The target was an L,D-TPase catalytic domain-containing protein.

Target sequence: MLLFSVLIFIFSFNNAFAYETADLVIVIKSKRVMFLMKEGKILKAYRVALGKNPSGRKTSQGDGKTPEGRYYIVGRNPNSSFYKALKISYPNEKDIEQAARLKVNPGGGIMIHGLSKKVEYLGKYHIIDDWTEGCIAVTNEEMDEIWRMVPDGTTIEILP

Starting binder sequence: SMTDEEYKKKLEGMSSIEILAEAVVLMSEMDFVTPKNQKKLDELSEALEKLIGQFDFSSKEMRKELIDLKVKARRVLREAAQE

Co-folded model of the target and the binder:
């Protein structure tokens, strides 16, 4: 029997931090965990799915990798095919320089997003595999929290 | 296959944010427990939850507490998974 504990993670942090907005987002790719931070304290923690080729930083369009580095939240789409999406400022200067050296297109369109209606039924089980093309995926309930708690301009650090 | 002491030393070589991330993963996994261990796992999950929510990255004492609790929780979860 499987027990679903999306509520355990949400419950753990929601009651203490519902009134605050994040000033930093940290993604640890090797652990598939994203933290919302405020003044050095953890507000929320989520398990995430990454790009289908999760090892190493993204170098080119279509490589299935999630970026590594420092970025910012630079836009939002309330009508995403993946429910809701926050746009990350990929590529940064380092990514652009790397793509130029490799003579490739660095790509773009890296988001934090929810689940499409087609796979919404998976809920928290969506993280069994890394299934995106490079985006960072959460459940729709988690995306609603992130949407509310992460202002445009917030720094996101994506670590290996 | 790693012993508790080997695991503790592994954690001691990691940054606190990495250890916290692994604790979040462990708490998620605790949802797949058998009934006979549920109370102990609930207590450990609550303790981890409280420590994560109040974690002070400058505190050596809280880092030690996190490592010790993570080692204990891993052991209990592995025991609960054995049948």

All structures and binding effects described here were computed, and would need to be confirmed by experiment.

The first mutant, S28N, left the binder's predicted hold on the target looser than that of the parent sequence, meaning the best design so far, here the starting one. S28, in the binder's second helix, had hydrogen-bonded to and packed against R47 on a target strand. Asparagine can also hydrogen-bond, but the mutant could not be placed reliably on the target, which suggested that the site suited the short reach of serine. The mutation was dropped.

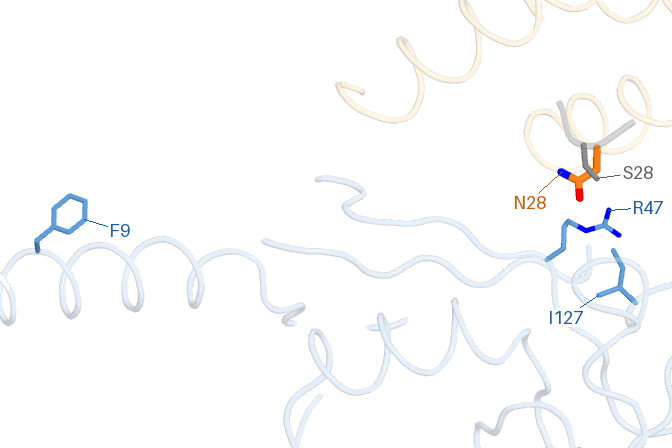
S28N with target residues F9, R47 and I127, the old side chain in gray, the new one in orange and the target's residues in blue. These views use one predicted model apiece and draw its polar contacts as dashes; the text counts only contacts that most of the models share.

With E22Q+E49K+Q54N, the binder ranked far below the parent sequence in predicted binding. E22, in helix 2, had lain against target K31 and formed a salt bridge with it, whereas E49 and Q54 in helix 3 had no lasting contact with the target. Glutamine keeps the shape of glutamate without the charge, so the loss of that ion pair was a reasonable suspect. However, no dependable binding geometry emerged, and the three mutations could not be separated. None was kept.

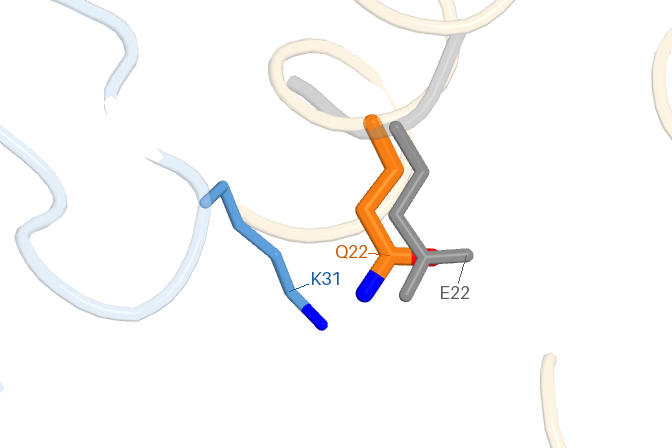
E22Q with target K31, the mutant laid onto the earlier design's pose.

The interface after F55M was predicted to be much less stable, and the mutation was discarded. F55, in a binder loop, had only grazed target K41, too little to explain why the methionine mutant had no well-defined position on the target. The rigid aromatic ring may have supported the loop itself in a way that a flexible side chain could not.

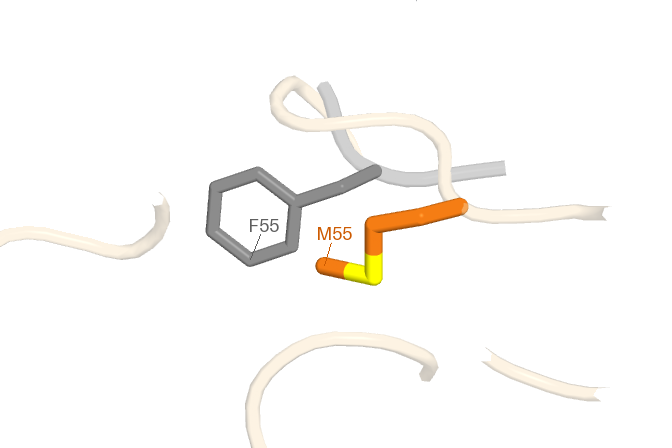
F55M, with no target residue close enough to be drawn.

Carrying I17V+A21P+D31P, the design was expected to be a far weaker binder than the parent sequence. All three positions lay in helix 2. I17 had packed against target I28 and F35, A21 against target K31, V33 and F35, and D31 had paired with target K124. Valine shortens a hydrophobic contact, while proline lacks the amide hydrogen that a helix needs and, at position 31, also removes a charge. Distortion of the main binding helix could well explain the absence of a convincing complex, though no mutation was tested alone. The parent sequence stayed.

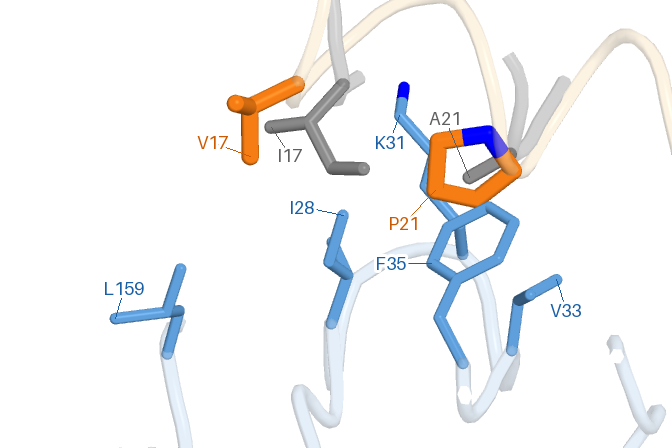
A21P and I17V with target I28, K31, V33 and F35, the mutant laid onto the earlier design's pose.

When E22Q+S28T+D31S was introduced into the parent sequence, predicted binding was greatly weakened. These mutations altered the polar contacts along helix 2 all at once. They removed the acids that had paired with target K31 and K124, and added a branching methyl beside the hydroxyl that had bonded to target R47. The model found no trustworthy arrangement, as might be expected if this basic surface needed acidic partners, but the share of each mutation was unknown. All were rejected.

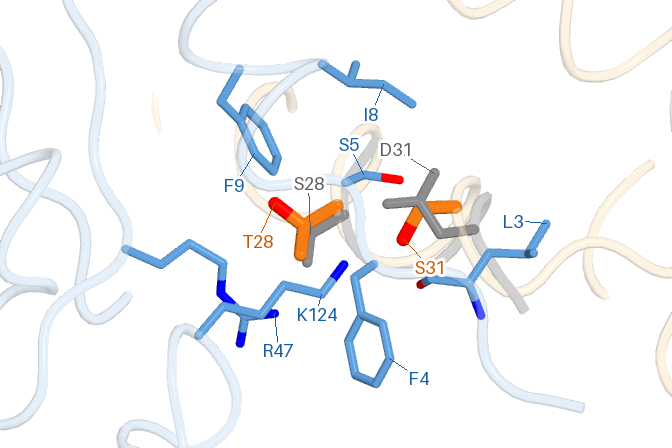
S28T and D31S with target residues including R47 and K124, the mutant laid onto the earlier design's pose.

V25F left the modelled grip on the target much looser than in the parent sequence. V25, in helix 2, had rested against target R47, and with phenylalanine there the binder's placement became uncertain. An aromatic ring can stack on arginine, but here it was probably too bulky for the space between the helix and the target. Valine was retained.

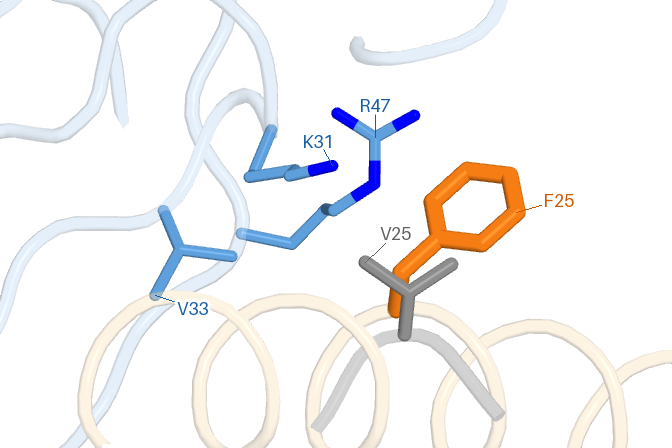
V25F with target K31, V33 and R47.

With A21L+Q38W+G53L, the binder was expected to rank well below the parent sequence. A21 had fitted its methyl group against target K31, V33 and F35. In helix 3, Q38 had made no persistent contact and G53 had just brushed target I42. Each mutation added bulk, and no credible complex resulted. Crowding at the closely packed position 21 seemed the likeliest cause, although the other mutations could have contributed. The mutant was set aside.

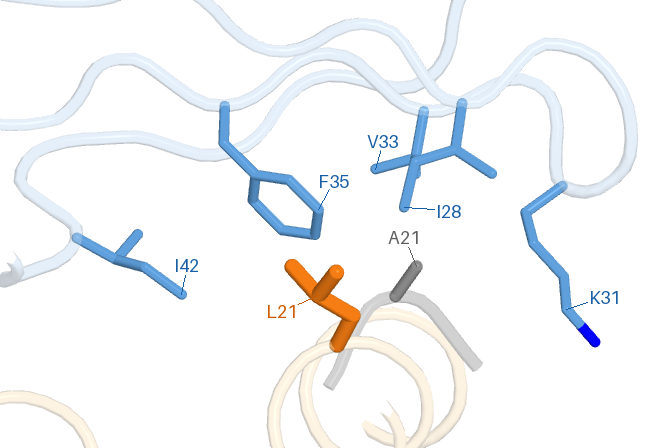
A21L with target I28, K31, V33, F35 and I42.

The modelled interface after M14H+S28T+D31W was far less stable, and the parent sequence again stood. M14, in the loop before helix 2, had made only glancing contact with target K31. Threonine once more replaced the serine that bonded to target R47, and a large neutral indole replaced the aspartate paired with target K124. Disturbing those polar contacts may have been costly, but with no reliable geometry and three mutations together, the cause remained open.

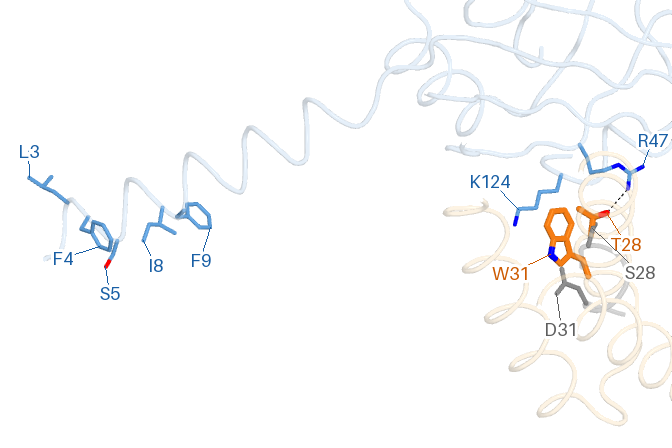
S28T and D31W with target residues including F9, R47 and K124.

Carrying E65K, the design was predicted to be a stronger binder than the parent sequence, and it became the new parent. Position 65, in helix 4, had no steady contact with the target as either glutamate or lysine, so the contacts did not explain the gain. The charge reversal may have acted through the binder's own electrostatics.

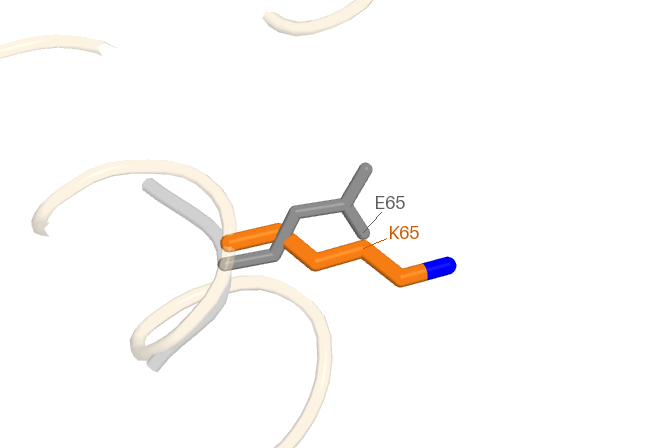
E65K, with no target residue near enough to be shown.

When I17M+L20R+F55W was introduced into this parent sequence, computed binding fell sharply. I17 had packed against target I28 and F35, and its helix 2 neighbour L20 against target I42, while F55 had skimmed target G40 and K41. The mutant had no clear binding mode. Arginine would put a charge on a hydrophobic patch, an obvious liability, yet the more flexible M17 or another replacement of F55 might also have been responsible. None was carried forward.

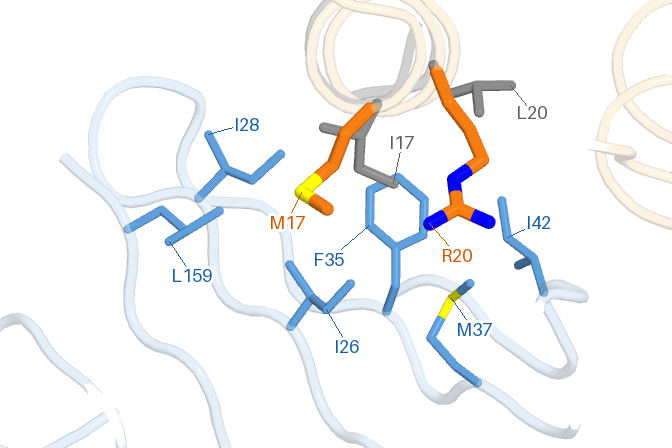
I17M and L20R with target I26, I28, F35, M37 and I42, the mutant laid onto the earlier design's pose.

G53F tightened the predicted hold on the target relative to the parent sequence and was adopted. Glycine had scarcely reached target I42, but the phenylalanine packed along I42, L43 and K44 of that strand, and binder A21 gained a contact with target I28. The ring appeared to cover surface that glycine had left bare. Leucine had been tried here only alongside two other mutations, so whether the side chain had to be aromatic was unresolved.

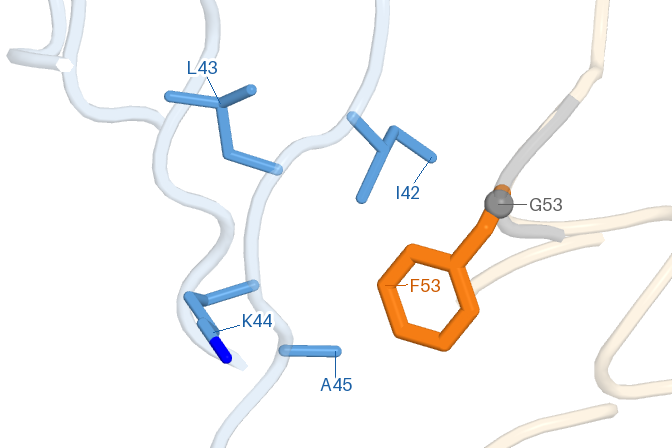
G53F with target I42, L43, K44 and A45.

With F32M, the binder ranked alongside the parent sequence in computed binding, and the mutation was not taken up at this point. In helix 2, methionine packed against target Y125 as phenylalanine had, and the salt bridge from binder D31 to target K124, not steady in this parent, reappeared. The aromatic ring therefore seemed dispensable at this position.

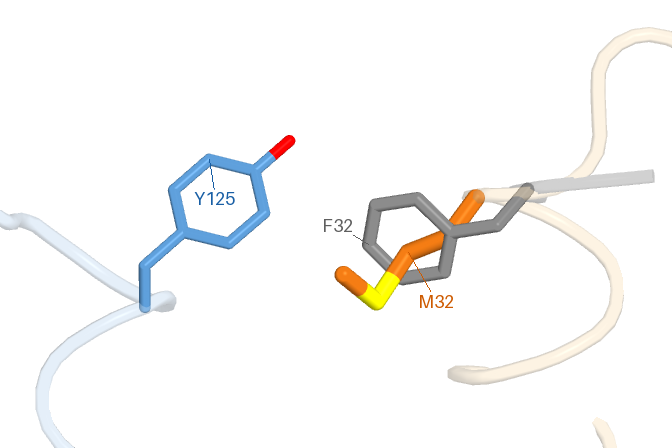
F32M with target Y125.

The interface after L41M was predicted to be much more stable, making this mutant the parent sequence. Neither leucine nor methionine at this helix 3 position kept contact with the target, so the contacts offered no explanation. One possibility was that the unbranched side chain let the binder's helices settle together more favorably.

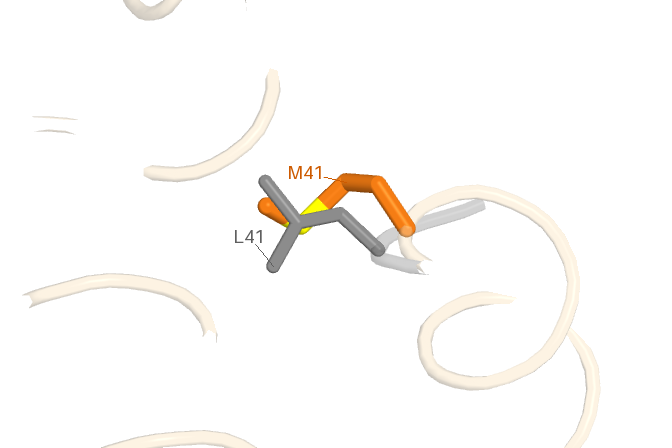
L41M, with no target residue within drawing distance.

Carrying S16N+E22D+F32M, the design was predicted to bind more strongly than the parent sequence, and all three helix 2 mutations were kept. Position 16 had no stable target contact before or after. D22 preserved the packing and salt bridge with target K31 using a shorter side chain, whereas M32 lost the contacts that F32 had made with target K124 and Y125. Elsewhere, binder I17 gained contact with target I26, V25 with target K31, and F57 with target G40. This suggested a small reseating of the binder, which could not be credited to any one mutation.

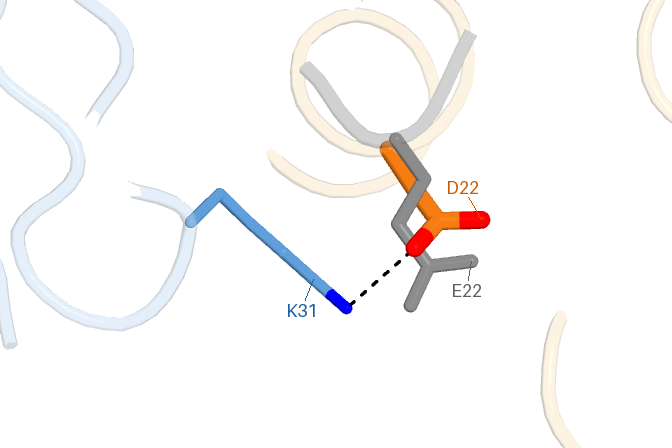
E22D with target K31.

When L20I+D31M+F57Y was introduced into the parent sequence, predicted binding was severely weakened. I20 reached target F35 as well as I42, but M31 only grazed target K124, where aspartate had formed a salt bridge. In the binder loop, F57 had packed against target M37 and G40, while the more polar Y57 made only faint contact with these and I42. Binder I17 also lost target I26, and binder I52 lost target I42. The missing ion pair and looser hydrophobic packing together probably outweighed the added contact, and the mutant was dropped.

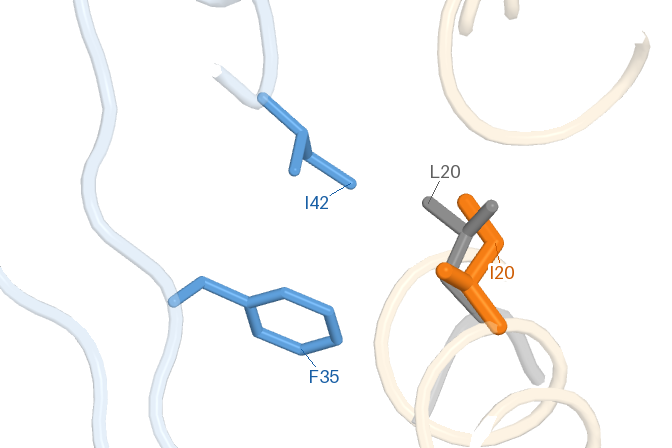
L20I with target F35 and I42.

The best design overall thus carried S16N+E22D+F32M+L41M+G53F+E65K. It was predicted to bind far better than the starting design, with a confidently modelled interface.

Final binder sequence: SMTDEEYKKKLEGMSNIEILADAVVLMSEMDMVTPKNQKKMDELSEALEKLIFQFDFSSKEMRKKLIDLKVKARRVLREAAQE

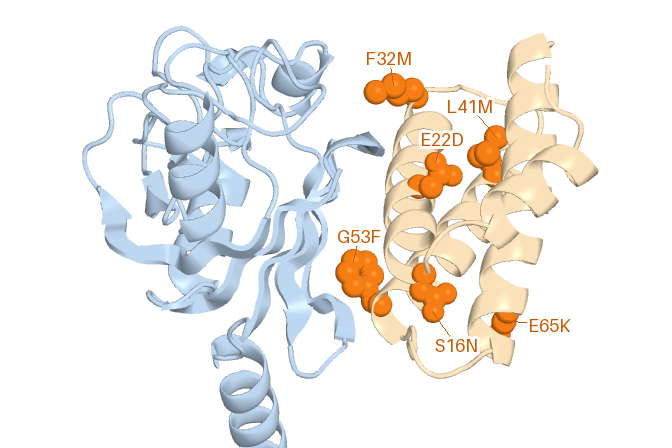
The whole final complex, with the target in pale blue, the binder in pale orange and side chains that differ from the start as orange spheres.

For this target, the predictions favored an intact helix 2 laid across the strands, with hydrophobic I17, L20, A21 and V24 covering target I26, I28, V33, F35, I42 and A45. Binder I52, F53 and F57 extended that cover over target M37, G40 and I42 to K44, with phenylalanine at 53 giving the clearest gain from direct contact. Around this patch, they favored acids at binder positions 22 and 31 for target K31 and K124, serine at 28 for target R47, and a compact valine at 25. They also favored keeping binder F55, M41 and K65, despite little or no contact with the target, while position 32 accepted either phenylalanine or methionine. Single mutants argued against asparagine at 28, a large ring at 25 and methionine at 55. Combined mutants argued, less conclusively, against prolines in helix 2, bulk at 21, charge at 20, tyrosine at 57 and neutralizing either acid.